Biochemist: Which surface does this minibinder cover? Its target is a DUF1413 domain-containing protein from Pseudomonadota.

The target sequence is: AAQMEPCEMAYDIQLTLTGELEAWALSQADPRAAILDVLEAHVTKSATPFERAADILKEKVKALPDGLEFNIQQVIGFETWQALDRETRLGLGRFVRANQDAFGVEFLRKNSSNHAVYQRAVKL

The 87-residue starting binder is: MDYYKKFMVYVYDEKGNLLELKMSWGLVWIEVKIYENGELLDEVYFDYPKGVNLETEEDYKKVAKLIVERLSKKYGNWEFLRMERLN

This is the structural model for those sequences.
């Protein structure tokens, strides 16, 4: 499973796998991780378009080159952007602007089309 | 924004209208500006396809055709006509 952020609010349960679930688990090099991957995929599938776009933005920003200037649409891409209606796009813009540290970005300016321009936040 | 290669791609939409797609390949993404009769209708962005090496014009044309297919699934069936280099 993906490394979770440290969190004091975890939910622990104990599961007993039988039948085909047991056989499947025994075939995995790391059954606990395999189970968590399946559950995380399921939860991710139920995320709202806003939440999904925000998550994609956070992940892609980590891999952007230093000094590259961008707007949100450029980073999240066509399919993700098209899934958002106009009001959700505006809301995402305000949310990112208000939460720059959480997204790892730094607001630079608005361009001639009035779009917010960012760069990846870097430590010096 | 620096773009390394720029092409104009011509398509017909389902009604036979000519659309001009200015495709610009940048450092991280591919920018597509969609024009009809000189008027910008939309501007969209695509990730580079994985496992593709862009060395020749034919390589860019293959990617351009994939982009037209993806746009066609969203906007209606478009017919790829030709591509010409801008830079």
């Amino acid at each position: 499973a993906a490394q979770m952020e440290p969190c004091e609010m975890a939910y622990d349960i104990q599961l007993t796998l039988t039948g085909e679930l047991e056989a499947w688990a025994l075939s995995q090099a790391d059954p606990r991780a395999a189970i968590l991957d399946v559950l995380e995929a399921h939860v991710t599938k139920s995320a709202t378009p806003f939440e999904r776009a925000a998550d994609i933005l956070k992940e892609k920003v980590k891999a952007l080159p230093d000094g590259l200037e961008f707007n949100i649409q450029q980073v999240i891409g066509f399919e993700t952007w098209q899934a958002l209606d106009r009001e959700t796009r505006l809301g995402l813009g305000r949310f990112v602007r208000a939460n720059q540290d959480a997204f790892g970005v730094e607001f630079l300016r608005k361009n001639s089309s009035n779009h917010a321009v960012y760069q990846r936040a870097v430590k010096l | 924004m620096d773009y390394y290669k720029k092409f104009m791609v011509y398509v017909y939409d389902e009604k036979g209208n000519l659309l001009e797609l200015k495709m610009s390949w940048g450092l991280v993404w591919i920018e597509v500006k969609i024009y009809e009769n000189g008027e910008l209708l939309d501007e969209v962005y695509f990730d580079y396809p994985k496992g593709v090496n862009l060395e020749t014009e034919e390589d860019y044309k293959k990617v351009a055709k994939l982009i037209v297919e993806r746009l066609s699934k969203k906007y209606g069936n478009w017919e790829f006509l030709r591509m010409e280099r801008l830079n």

Structural biologist: It covers a helical patch of the target containing Lys60, Gln73, Gln74, Phe78, Glu79 and Gln82, along with neighbouring loop residues, including Leu64, Pro65, Leu68 and Phe70. All the structures and binding outcomes here are computed, and none is measured.

Biochemist: The starting binder is our parent sequence until a design betters it. What happens with Val28Asn and Trp29Thr together?

Structural biologist: Predicted binding is greatly reduced. In the parent's loop, Val28 rests against target Leu64, Pro65 and Leu68, while Trp29 meets target Leu68, Phe70 and Gln74. The variant has no reliable placement on the target. Small polar side chains probably suit this largely greasy patch poorly, though the effects of the two replacements cannot be separated.

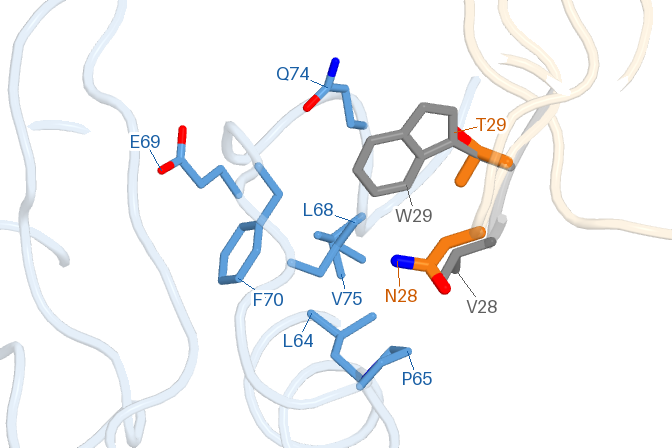
Binder Val28Asn and Trp29Thr are overlaid on the parent pose near target Leu64, Pro65, Leu68, Phe70 and Gln74, with old side chains gray, new ones orange and target residues blue. Dashes in these pictures mark polar contacts in a single prediction; a bond that most other predictions lack is treated as absent in the text.

Biochemist: What about Glu43Met with Tyr45Glu, in the binder's fourth strand?

Structural biologist: The modelled interaction gets much weaker. Binder Glu43 normally makes a backbone hydrogen bond to target Gln73. Binder Tyr45 lies against target Gln73 and Gln74 and bonds backbone to backbone with target Phe78. No convincing complex emerges after the replacements. Losing the aromatic ring may unsettle this strand, but either change could be responsible.

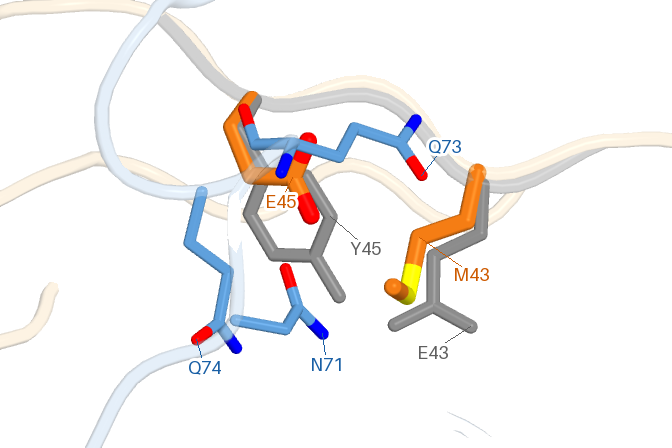
Binder Glu43Met and Tyr45Glu are overlaid on the parent pose beside target Asn71, Gln73 and Gln74.

Biochemist: How does the design with Phe46Ile and Lys74Arg fare?

Structural biologist: Predicted binding is essentially unchanged, so the parent sequence stays. Binder positions 46, in the fourth strand, and 74, in the first helix, touch target Phe78 before and after. The new arginine also contacts and hydrogen bonds to target Gln82, while binder Tyr75 loses its bond to that residue. The gain and loss may cancel.

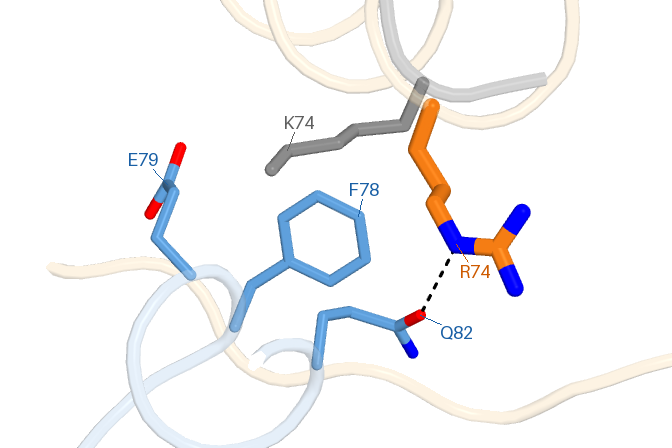
Binder Lys74Arg is shown with target Phe78, Glu79 and Gln82.

Biochemist: And Glu43Arg alone?

Structural biologist: It sharply reduces predicted binding. The parent's backbone hydrogen bond to target Gln73 gives way to a complex too uncertain to read. Arginine reverses the charge and lengthens the side chain, either of which might matter, but a backbone contact does not itself explain the preference.

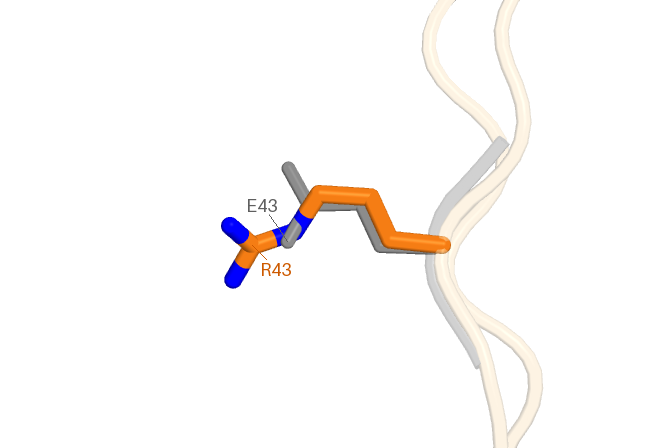
Binder Glu43Arg is overlaid on the parent pose, with no target residue close enough to draw.

Biochemist: What does Tyr45His do?

Structural biologist: The modelled interaction becomes far weaker, and the binder has no dependable position. Histidine is aromatic, but smaller and more polar than tyrosine. I infer that it fits less well against target Gln73 and Gln74, packing that may support the backbone bond to target Phe78.

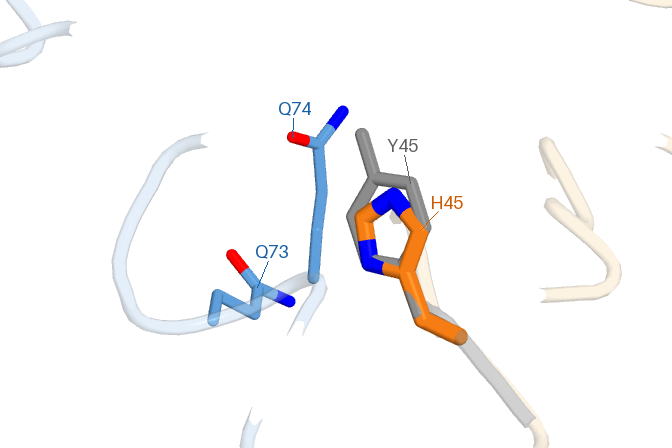
Binder Tyr45His is overlaid on the parent pose next to target Gln73 and Gln74.

Biochemist: Next door on that strand, what comes of Val44Ala?

Structural biologist: Predicted binding is improved, and this design becomes the parent sequence. Alanine touches target Phe78, as valine does. Its lone methyl group may let the target's ring settle more comfortably against the strand. The gain comes even though binder Tyr75 loses its hydrogen bond to target Gln82 in this model.

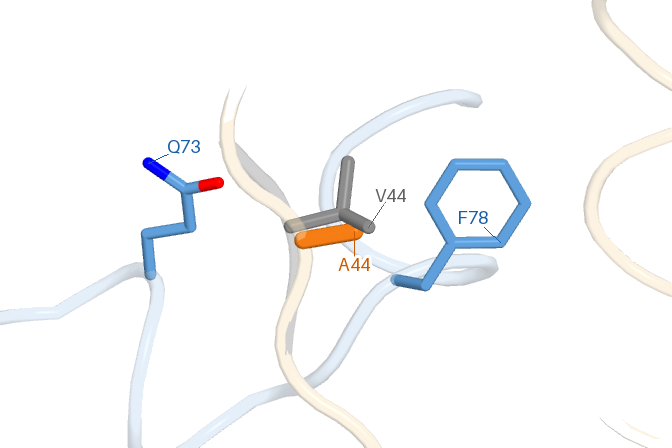
Binder Val44Ala is shown with target Gln73 and Phe78.

Biochemist: With Ala44 in place, what about Leu71Met in the binder's first helix?

Structural biologist: The modelled interaction gets stronger, so Met71 joins Ala44 in the parent sequence. Both leucine and methionine lean on target Phe78, but the flexible, unbranched methionine may follow the ring's shape better. The backbone hydrogen bond from binder Glu43 to target Gln73, seen in the starting design, is also regained.

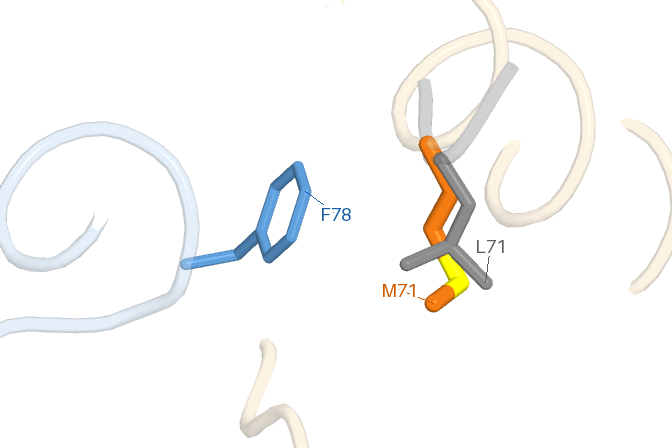
Binder Leu71Met appears beside target Phe78.

Biochemist: Does Asp2Lys, near the binder's amino terminus, change anything?

Structural biologist: Predicted binding stays about the same, and the replacement is not kept. Neither aspartate nor lysine makes a lasting contact with the target from this loop, which plausibly explains why the charge reversal is tolerated.

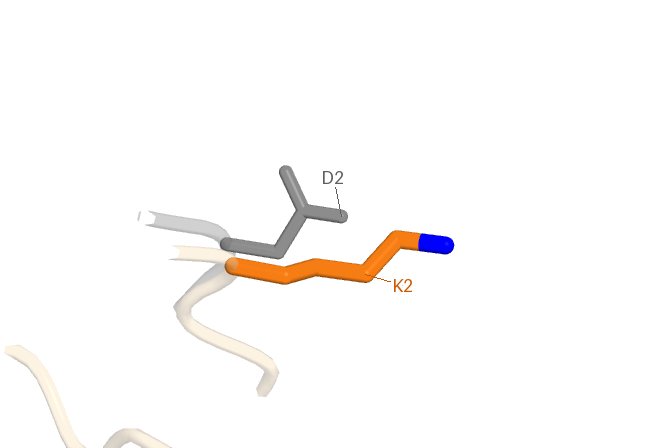
Binder Asp2Lys is shown with no target residue near enough to draw.

Biochemist: What follows from pairing Asp47Gln with Arg70Lys?

Structural biologist: A large reduction in predicted binding. In the parent, binder loop residue Asp47 forms a salt bridge with target Lys60, and binder helix residue Arg70 forms one with target Glu79. The variant cannot be placed with confidence. Glutamine removes a charge and lysine shortens the reach of another, so both bridges may suffer, but this design cannot apportion the loss.

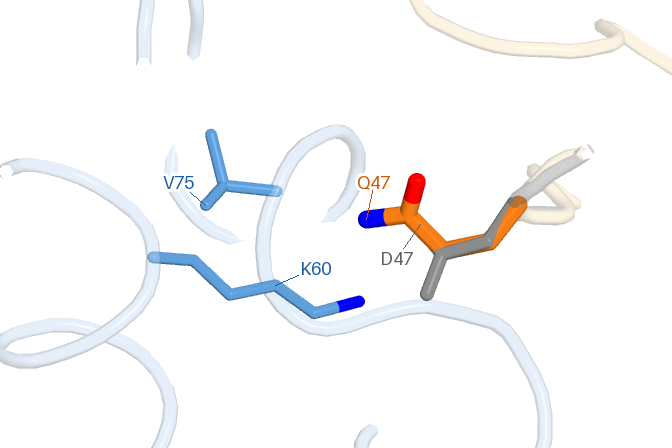
Binder Asp47Gln is overlaid on the parent pose near target Lys60 and Val75.

Biochemist: How about Val28Thr together with Tyr45Leu?

Structural biologist: The modelled interaction is much weaker, with no trustworthy bound arrangement. Threonine puts a hydroxyl where binder Val28 meets the nonpolar target Pro65 and Leu68. Leucine removes the flat ring that binder Tyr45 lays against target Gln73 and Gln74. Both are plausible costs, and neither is isolated here.

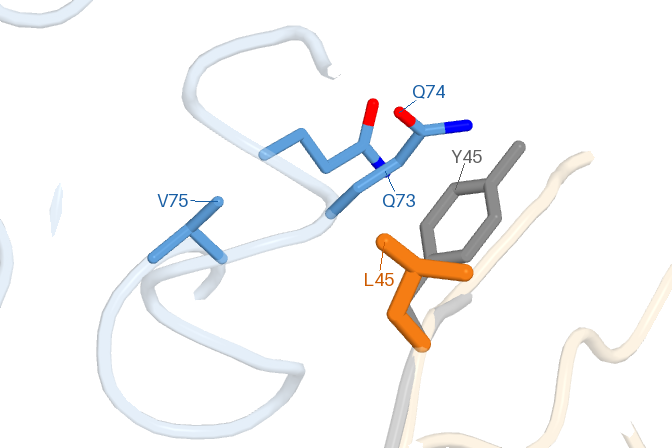
Binder Tyr45Leu is overlaid on the parent pose beside target Gln73, Gln74 and Val75.

Biochemist: What is the result of Ala44Ile?

Structural biologist: Predicted binding falls steeply, so alanine stays. Isoleucine still touches target Phe78, which shows that a contact can persist without being a good fit. The predictions put alanine ahead of both valine and isoleucine, suggesting that there is little room for a branched side chain beside that ring.

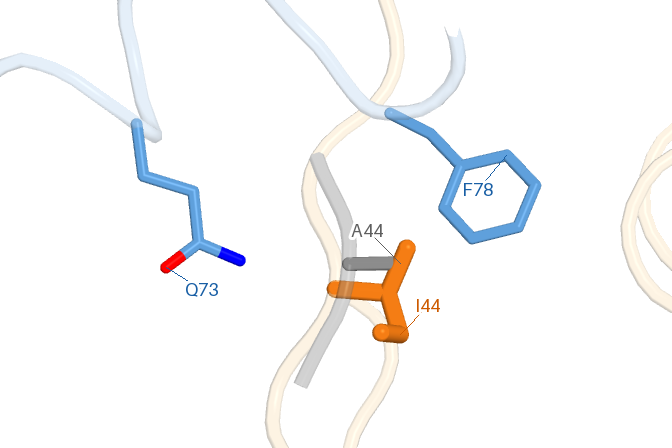
Binder Ala44Ile is shown with target Gln73 and Phe78.

Biochemist: And Arg70Glu, in the binder's helix?

Structural biologist: This makes the modelled interaction far weaker. Arginine pairs with target Glu79, whereas the glutamate variant finds no clear position on the target. Putting a negative charge opposite another probably turns an attraction into a repulsion.

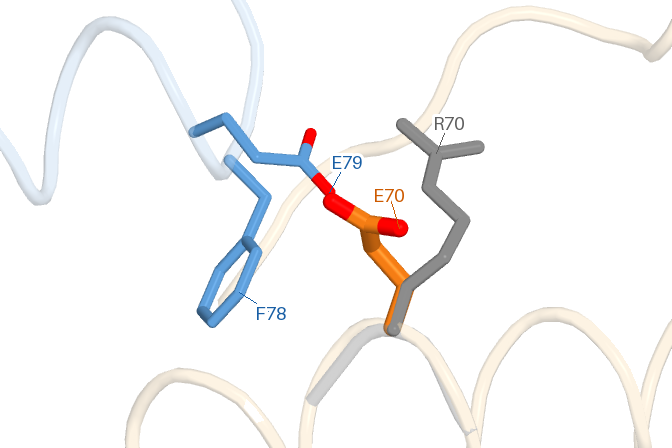
Binder Arg70Glu is overlaid on the parent pose near target Phe78 and Glu79.

Biochemist: Back in the binder's loop, how does Trp29Phe do?

Structural biologist: Predicted binding is reduced, and tryptophan is retained. Tryptophan spans target Leu68, Phe70 and Gln74. Phenylalanine keeps target Gln74 and picks up Val75, but lets go of Leu68 and Phe70. The larger double ring seems better able to reach the hydrophobic part of the target's loop.

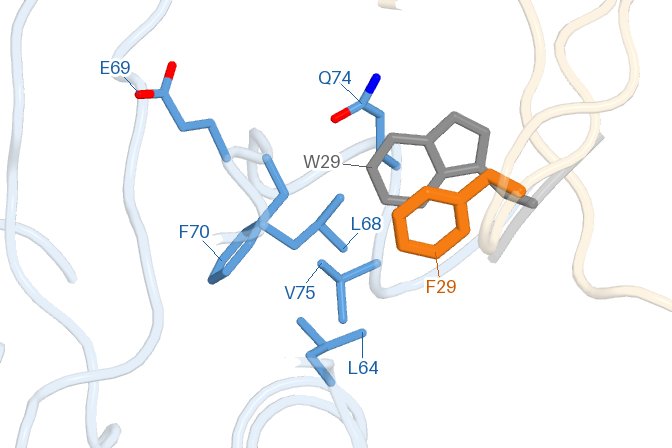
Binder Trp29Phe is shown among target Leu64, Leu68, Glu69, Phe70, Gln74 and Val75.

Biochemist: What happens when Asp2Lys is combined with Tyr12Lys?

Structural biologist: Predicted binding is improved, and both replacements enter the parent sequence. Neither binder position 2 nor position 12, in the first strand, touches the target consistently before or after, so the contacts do not explain the gain. Since Asp2Lys alone makes little difference, Tyr12Lys or the combination is the likely source.

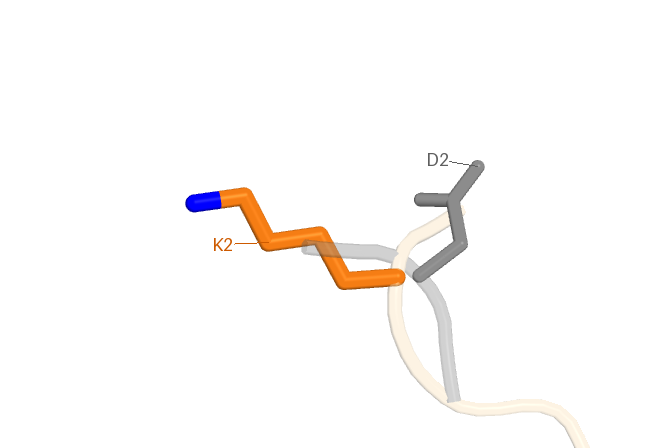
Binder Asp2Lys appears with no target residue within drawing distance.

Biochemist: On that parent sequence, what does Arg70Lys do by itself?

Structural biologist: The modelled interaction gets weaker, so arginine stays. Lysine only grazes target Phe78 and Glu79, in place of arginine's salt bridge to Glu79. The hydrogen bonds from binder Glu43 to target Gln73 and from binder Tyr75 to target Gln82, both present in this parent, also disappear. Positive charge alone appears insufficient, and arginine's reach and broad guanidinium group probably matter.

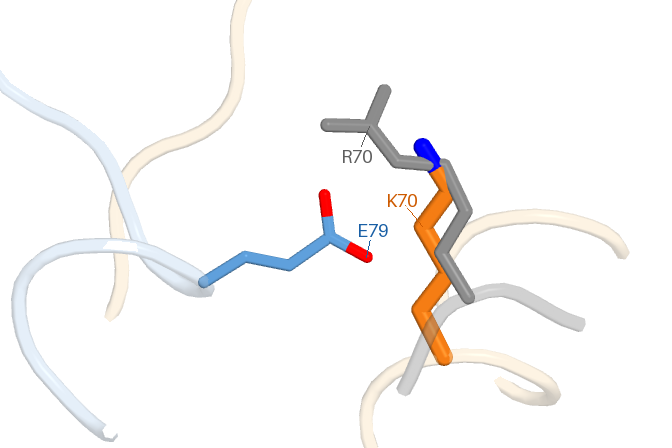
Binder Arg70Lys is shown with target Glu79.

Biochemist: What about Glu43Asp with Met71Gln?

Structural biologist: Predicted binding is greatly reduced, and neither is kept. Binder Asp43 preserves the backbone hydrogen bond to target Gln73, and binder Gln71 still meets target Phe78. However, the binder shifts on the target, and its Tyr75 loses the bond to target Gln82. A polar amide may be a poor substitute for methionine beside the ring, although the shorter acid could also contribute.

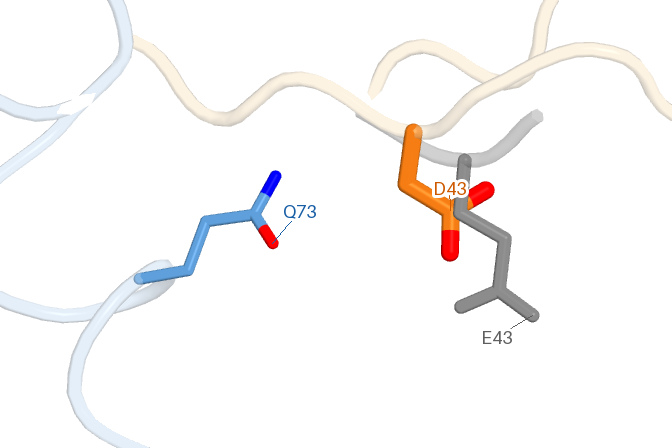
Binder Glu43Asp is shown beside target Gln73.

Biochemist: Which design comes out best overall?

Structural biologist: The one carrying Asp2Lys, Tyr12Lys, Val44Ala and Leu71Met. Its predicted binding is greatly improved over the start, and its interface is modelled with confidence.

Its sequence is: MKYYKKFMVYVKDEKGNLLELKMSWGLVWIEVKIYENGELLDEAYFDYPKGVNLETEEDYKKVAKLIVERMSKKYGNWEFLRMERLN

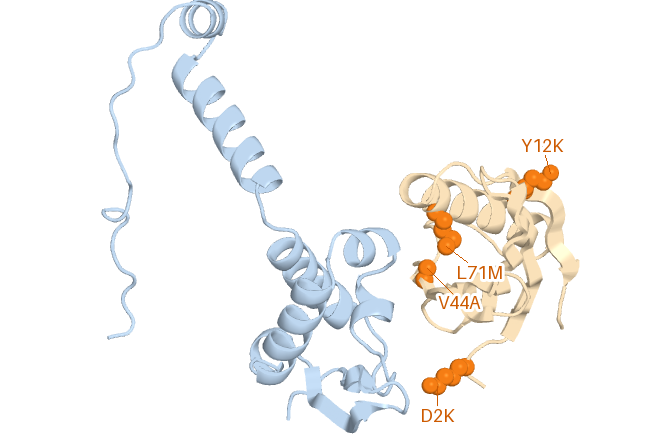
The whole final complex is shown with the target pale blue, the binder pale orange and the side chains that differ from the start as orange spheres.

Biochemist: So what does this target want from a binder?

Structural biologist: The predictions favor a snug, mostly nonpolar seat for target Phe78, built from binder Ala44, Phe46, Met71, Lys74 and Tyr75. Position 44 does best small and position 71 flexible and hydrophobic, while isoleucine at 46 and arginine at 74 are tolerated together. Along the binder's strand, they favor Glu43 and Tyr45 for the backbone bonds, with the tyrosine ring against target Gln73 and Gln74. The target's hydrophobic loop is best covered by binder Val28 and the large ring of Trp29.

They also favor binder Arg70 opposite target Glu79, and probably binder Asp47 opposite target Lys60, although Asp47, like Val28, is never replaced alone. The lysines at binder positions 2 and 12 are favored as a pair, without a steady contact. In the binder, the models argue against bulk at 44, smaller side chains at 29 or 45, charge reversal at 43 or 70, and even lysine in place of Arg70.